The starting design was a 75-residue minibinder with three helices, modelled against a GCN5-like N-acetyltransferase from Bacillales. It lay across a target helix and neighbouring loops, touching them with all three of its helices and a connecting loop.

Target sequence, possibly one domain of the protein: MEIVLIRLKELSEVNKFYSYIASDLRKKGIDQWVRYYPNHFIVKEDLKRETLFGIKKTNKLVGAIVLDTNQSKKYIEIQWEDFGGSPIVIHRLAVDPLHQGKGYGKKLLQFAEEYAWDRGHTSIRFDVYSENHRAIAMSEKFGYQEKGEIRYLFRKASYKCFEKLF

Starting binder sequence: NEREEMKAFVKEAYRDYKKSKDKRERASLKFVILFYGFMLANNLEFSNEIYDERKEDIEEEVLNDDDDDDFLLPF

In silico complex, binder last:
């Protein structure tokens, strides 16, 4: 099993993957992702920028992660430990619900850490919807430290901001 | 083409906005309409950089608008 760059020609599959996960989260009462986010314009850009990586099982996408240096403007509110460094940011990390509990989330995080290290980044940052308890537990289990919280207008709960330094 | 897809996306979001009774859902839909309407009005192609630059500005705009006022398509 290998984590690979997902190519633009796979846009339709990636859109279906994120739509399925958004629907599953909503069924569980987690309003992290909505009808219009993630959307195909956002996913298409991730693919065009070559920032979306995935796990394939029998030619089906079962896990995905986006890695870049884009930060929400709200990250200014957070007292990050990595001052003056070169952080990388995780976006849109997800595992197919039918494949959860099999270590794919761990493999995606390990990939992100290796990717960042190999490229001279000094830390990893991301935010996790505070009602997504599984994602929070995984973040803490793998050594990420909570540095604060941010809010977006369109969501009931806050997002917990996590950081890991190298 | 991407411009026609974006117009359809905004029109769909607008229809959903007019049907929705949930204040947070309406705010989220209004954000979508305003952001992609900005892209259309300025003949811009989508990019994550523009999305990230404009996100907070448009969120603030949605905060300052009355949810029940006539909200018109931006194009």
């Amino acid at each position: 099993m290998e984590i690979v760059l997902i190519r633009l020609k796979e846009l339709s599959e990636v859109n279906k993957f994120y739509s399925y996960i958004a629907s599953d989260l909503r069924k569980k009462g987690i309003d992290q992702w909505v009808r219009y986010y993630p959307n195909h314009f956002i996913v298409k850009e991730d693919l065009k920028r070559e920032t979306l990586f995935g796990i394939k099982k029998t030619n089906k996408l079962v896990g995905a992660i986006v890695l870049d240096t884009n930060q929400s403007k709200k990250y200014i509110e957070i007292q990050w430990e990595d001052f003056g460094g070169s952080p990388i940011v995780i976006h849109r990390l997800a595992v197919d619900p039918l494949h959860q509990g099999k270590g794919y989330g761990k493999k995606l995080l390990q990939f992100a850490e290796e990717y960042a290290w190999d490229r001279g980044h000094t830390s990893i940052r991301f935010d996790v919807y505070s009602e997504n308890h599984r994602a929070i537990a995984m973040s803490e289990k793998f050594g990420y430290q909570e540095k604060g919280e941010i809010r977006y207008l369109f969501r009931k709960a806050s997002y917990k901001c996590f950081e890991k330094l190298f | 083409n991407e411009r026609e897809e974006m117009k359809a996306f905004v029109k769909e979001a607008y229809r959903d906005y007019k049907k929705s009774k949930d204040k947070r859902e309406r705010a989220s839909l209004k954000f979508v309409i305003l952001f992609y309407g900005f892209m259309l009005a300025n003949n811009l192609e989508f990019s994550n950089e523009i999305y990230d630059e404009r996100k907070e500005d448009i969120e603030e705009e949605v905060l300052n608008d009355d949810d029940d006022d006539d909200f018109l398509l931006p194009f």

Binder helix 1 ran along target R35, Y36, N39 and F41, and helix 2 reached from that patch to the target loop spanning L153 to K156. The binder's following loop and helix 3 met target I42, E45 and D46, and helix 3 continued past target N70 and K73 to Y152 and L153. All structures and outcomes here are computed predictions, untested by experiment. Mutations were made only in the binder, each time on the best design so far, called the incumbent.

The first mutant combined L29F in helix 2 with L63F in helix 3, where the leucines touched target Y36 and L153, respectively. Predicted binding was essentially unchanged, and the starting design stayed. Both phenylalanines kept those partners and F63 also reached target F154, while binder S28 lost its contact with that ring. The added bulk seemed only to trade one contact for another.

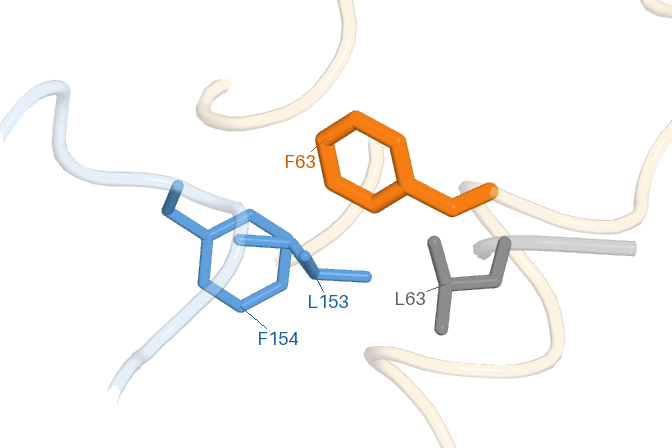
L63F beside target L153 and F154, with the old side chain gray, the new one orange and target residues blue. These views use one predicted model apiece and draw its polar contacts as dashes; a bond that most other predictions lack is treated as absent in the text.

K55I replaced a helix 3 lysine that rested against target Y152. The mutant ranked better and became the incumbent. I55 kept the same partner, while binder N48 gained a backbone hydrogen bond to target E45, binder E53 lost one to target K73, and binder E56 came near the like-charged target E77. An uncharged, branched side chain may have suited the tyrosine better, although the shifts along the helix could also have mattered.

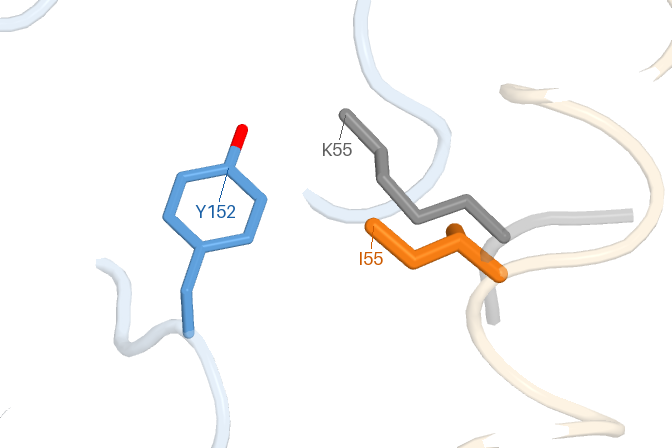
K55I beside target Y152.

In helix 1, F9R exchanged a phenylalanine that lay among target Y36, N39 and F41. By the model, this mutant was far less likely to bind, and it was discarded. The complex could not be placed with confidence, so no new contacts could be read. Arginine probably made a poor substitute for a nonpolar ring between aromatic neighbours.

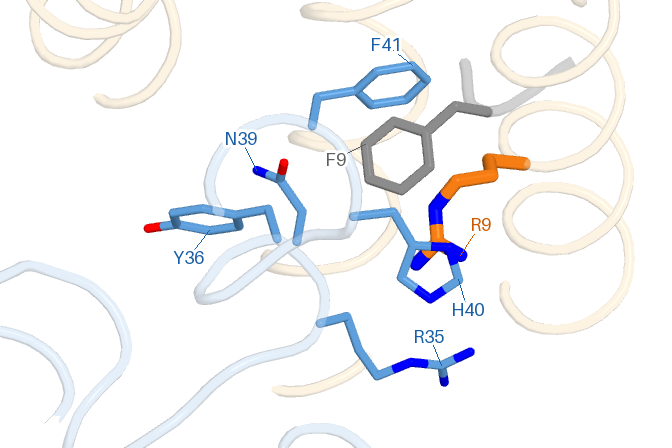
F9R with target R35, Y36, N39, H40 and F41.

F9E was paired with F46S, altering the same helix 1 site and a loop phenylalanine that covered target F41, I42 and E45. Predicted binding was greatly reduced, and neither mutation was kept. No reliable arrangement of the chains emerged. Both changes removed aromatic surface from around target F41, a plausible cause, but their shares could not be separated.

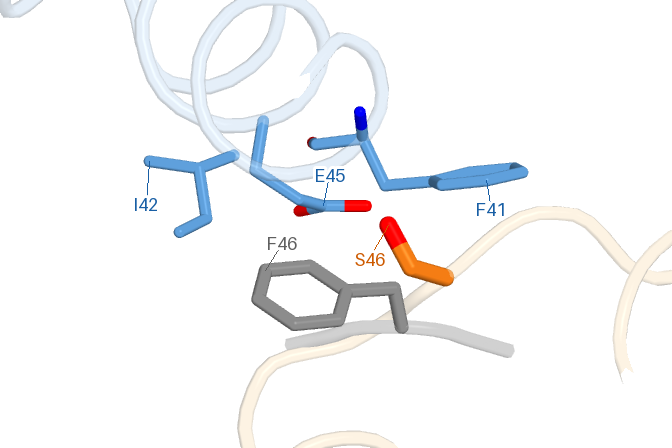
F46S with target F41, I42 and E45.

V62L lengthened a helix 3 side chain in contact with target L153. It ranked about level with the incumbent and was not adopted. Leucine met the same residue, while binder S28 left target F154 and binder E56 moved away from target E77. The extra carbon apparently found nothing new to cover.

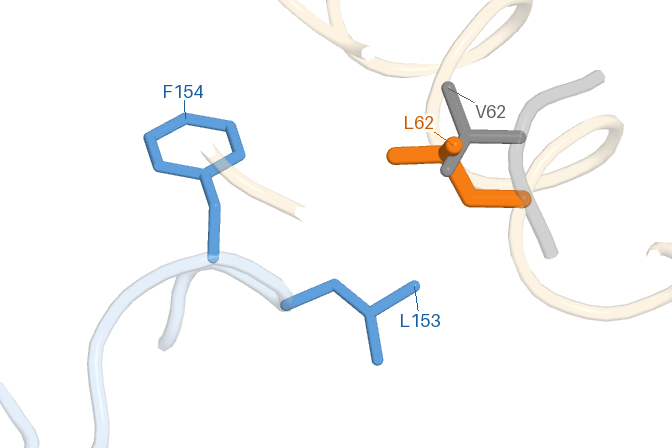
V62L near target L153 and F154.

D16A was combined with L63F. Binder D16 had formed a salt bridge with target R35 and a hydrogen bond to target Y36, while binder L63 touched target L153. The pair was predicted to weaken binding severely and was dropped, with no dependable model of the complex. Because L63F had been tolerated in an earlier pair, loss of the aspartate's polar bonds was the likelier cause, though D16A was never tested alone.

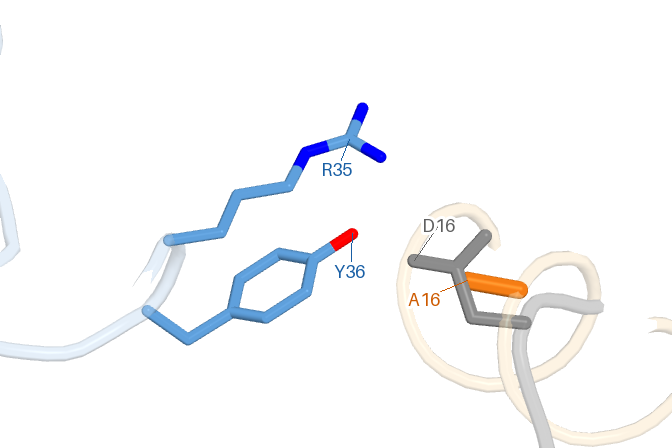
D16A with target R35 and Y36.

A13V enlarged a helix 1 alanine that both touched target Y36 and made a backbone hydrogen bond to it. Predicted binding improved, and A13V joined K55I in the incumbent. Valine stayed against the tyrosine without that hydrogen bond. Binder D16 settled against target R35, while binder E12 lost its contact and salt bridge with that arginine and its backbone hydrogen bond to target Y36. Fuller nonpolar coverage of the ring may have outweighed these losses.

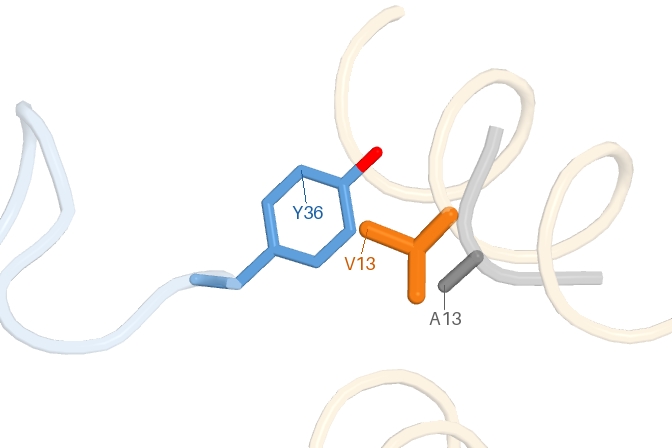
A13V beside target Y36.

S28D put a carboxylate on helix 2, where serine had touched target F154. The mutant was about as likely to bind, by the model, so serine remained. D28 kept the contact and added a salt bridge to target R155; binder V32 met target Y36, and binder D16 lay less closely against target R35. The new ion pair may have done little more than repay the cost of displacing water.

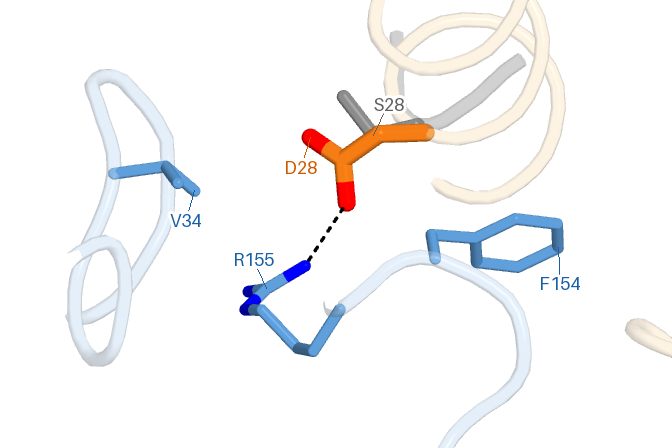
S28D with target V34, F154 and R155.

R24Q removed the charge from a helix 2 residue lying against target F154 and K156. The ranking hardly moved, and the incumbent stood. Glutamine only grazed target K156, which suggested that the arginine's contacts had contributed little.

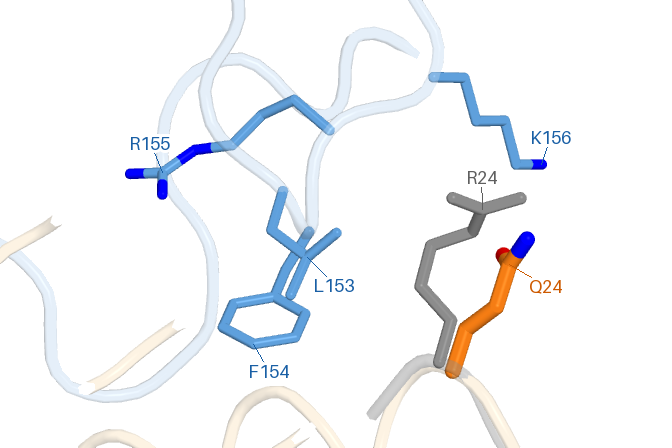
R24Q near target L153, F154, R155 and K156.

F9A and S47A were introduced together, trimming the ring among target Y36, N39 and F41 and a loop serine that only brushed target E45. This mutant ranked far worse and was set aside. Its position on the target was too uncertain to interpret. Given the earlier substitutions at binder position 9, loss of the ring was the probable cause, although an effect of S47A could not be excluded.

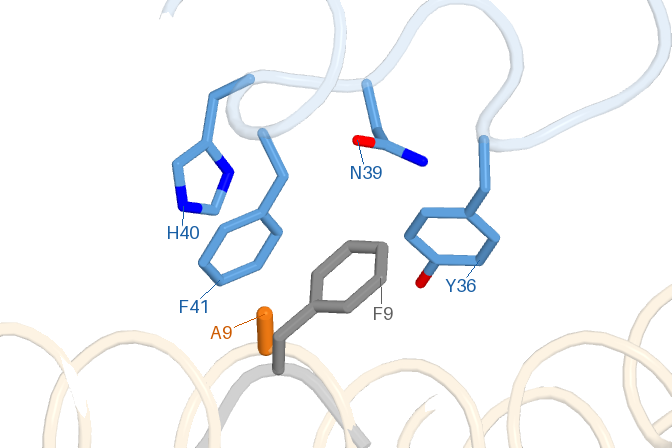
F9A laid onto the earlier design's pose, with target Y36, N39, H40 and F41.

Another mutant joined F9L, at the site contacting target Y36, N39 and F41, with I55V, next to target Y152. Predicted binding was reduced, and both were rejected. L9 still reached target Y36 and F41 but not N39, and V55 stayed on target Y152. Binder E5 gained a hydrogen bond to target H40, whereas binder D16 and E56 lost close packing with target R35 and K73, respectively. Leucine may have partly stood in for the ring, but the smaller valine could also have contributed to the decline.

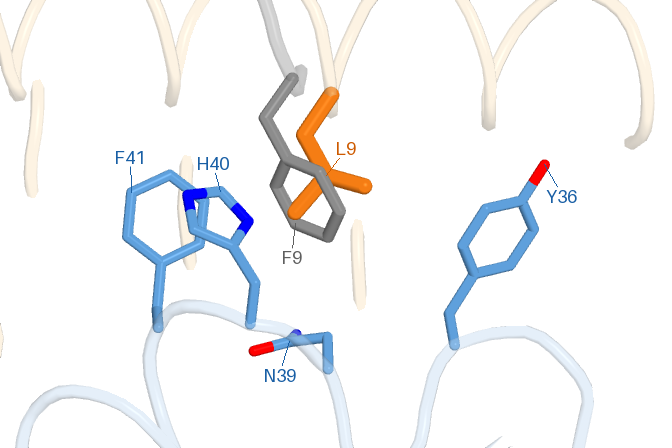
F9L with target Y36, N39, H40 and F41.

F31A in helix 2 accompanied N48Y in helix 3. The phenylalanine had leaned on target F154, and the asparagine had touched target E45 and hydrogen-bonded to target D46. Together they were predicted to strengthen binding, and both were carried forward. A31 still touched target F154. Y48 lay against target I42, E45, D46 and R49, with hydrogen bonds to target D46, R92 and the I42 backbone, while binder D52, I55 and E56 lost contacts with target S72, Y152 and K73. Tyrosine's reach and hydroxyl plausibly suited this polar patch, but neither mutation was isolated.

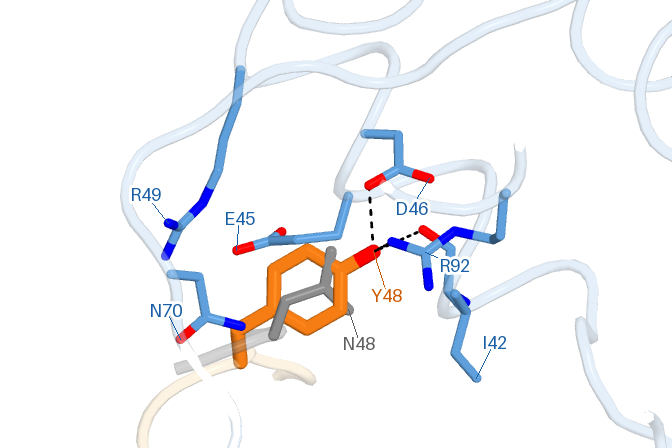
N48Y among target I42, E45, D46, R49, N70 and R92.

E12K reversed the charge of a helix 1 residue touching target Y36. Predicted binding stayed much the same, and glutamate was retained. Lysine met the same tyrosine, while binder F9 lost a contact with target H40. The charge at this position seemed to matter little.

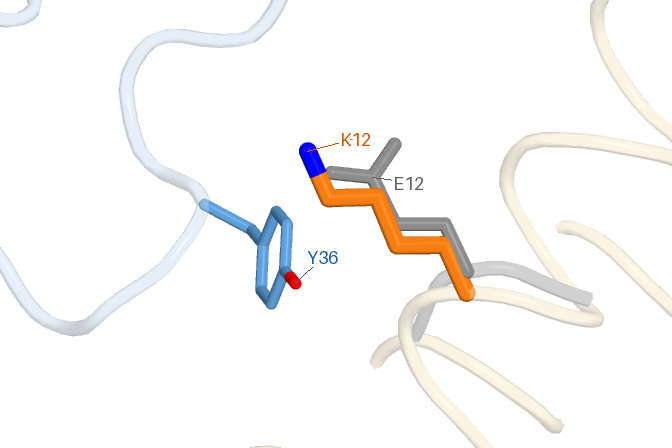
E12K beside target Y36.

Near the binder's amino terminus, E2Y replaced a glutamate that contacted target F41. The model found this mutant more likely to bind, making it the incumbent. Y2 spanned target F41 and K44, and binder E45 gained a salt bridge to target K48, although binder Y48 lost its contacts with target I42 and binder F9 left target H40. The ring probably gave the target's phenylalanine and the aliphatic part of its lysine a broader surface to lie against.

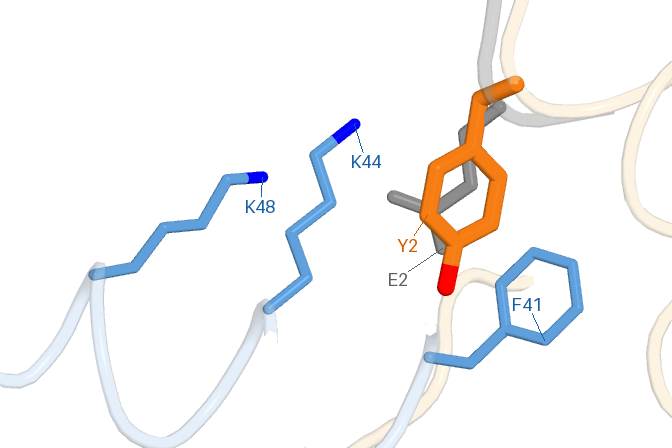
E2Y with target F41, K44 and K48.

Y36I changed the binder's own Y36 in helix 2, which hydrogen-bonded to target N39 and rested on target F41. It ranked worse, and tyrosine was kept. Isoleucine made no consistent contact with the target, presumably because it was too short and lacked a hydroxyl.

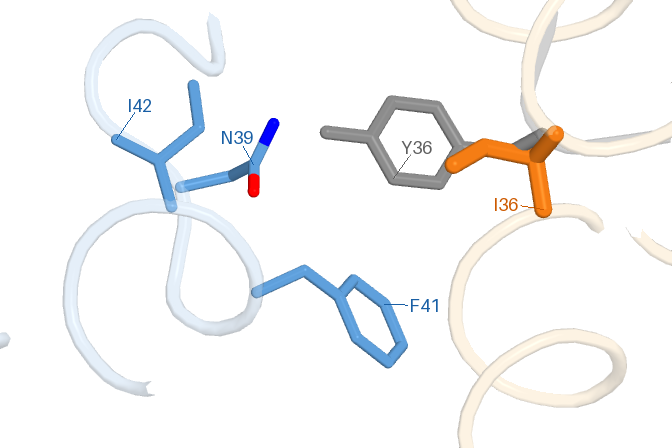
Binder Y36I near target N39, F41 and I42.

R24M substituted methionine for the helix 2 arginine, which by then touched only target F154. Predicted binding was practically unchanged, and the mutation was not taken up. Methionine preserved the contact, and binder E5 gained a hydrogen bond to target H40. As with glutamine, the positive charge appeared dispensable.

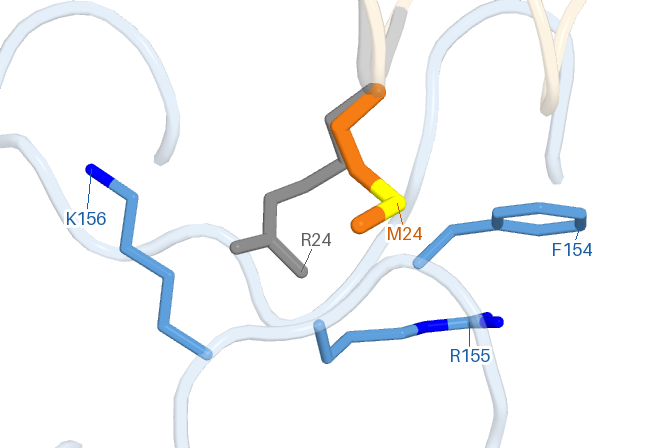
R24M near target F154, R155 and K156.

The best design overall carried E2Y, A13V, F31A, N48Y and K55I. It ranked far better than the starting design, and its interface was predicted with confidence.

Final binder sequence: NYREEMKAFVKEVYRDYKKSKDKRERASLKAVILFYGFMLANNLEFSYEIYDERIEDIEEEVLNDDDDDDFLLPF

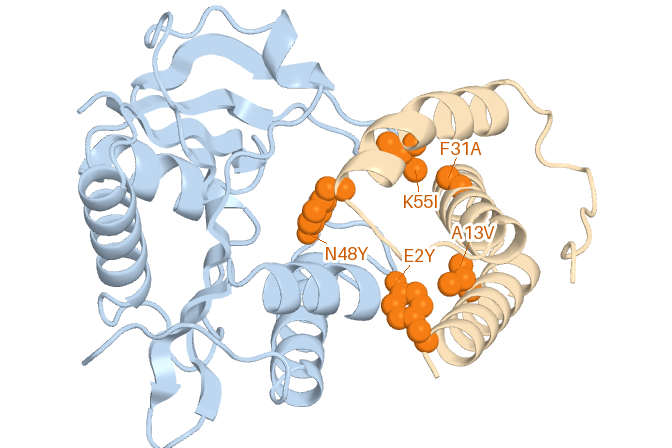
The final complex, with the target pale blue, the binder pale orange and side chains that differ from the start as orange spheres.

The predictions favored a binder that covered target Y36 and F41 with aromatic and nonpolar side chains: phenylalanine at binder position 9, tyrosines at 2 and 36, and valine at 13. Paired mutations suggested, less directly, keeping binder F46 against target F41 and I42, binder D16 opposite target R35, and binder Y48 within hydrogen-bonding reach of target D46 and R92. Isoleucine was preferred to lysine at binder position 55, although its contact with target Y152 did not persist.

The changes to avoid, by the model, were shrinking or charging binder F9, removing other rings around target F41 and, probably, losing the carboxylate of binder D16. Extra bulk near target L153, a salt bridge to target R155, and charge changes at binder positions 12 and 24 brought no clear predicted gain.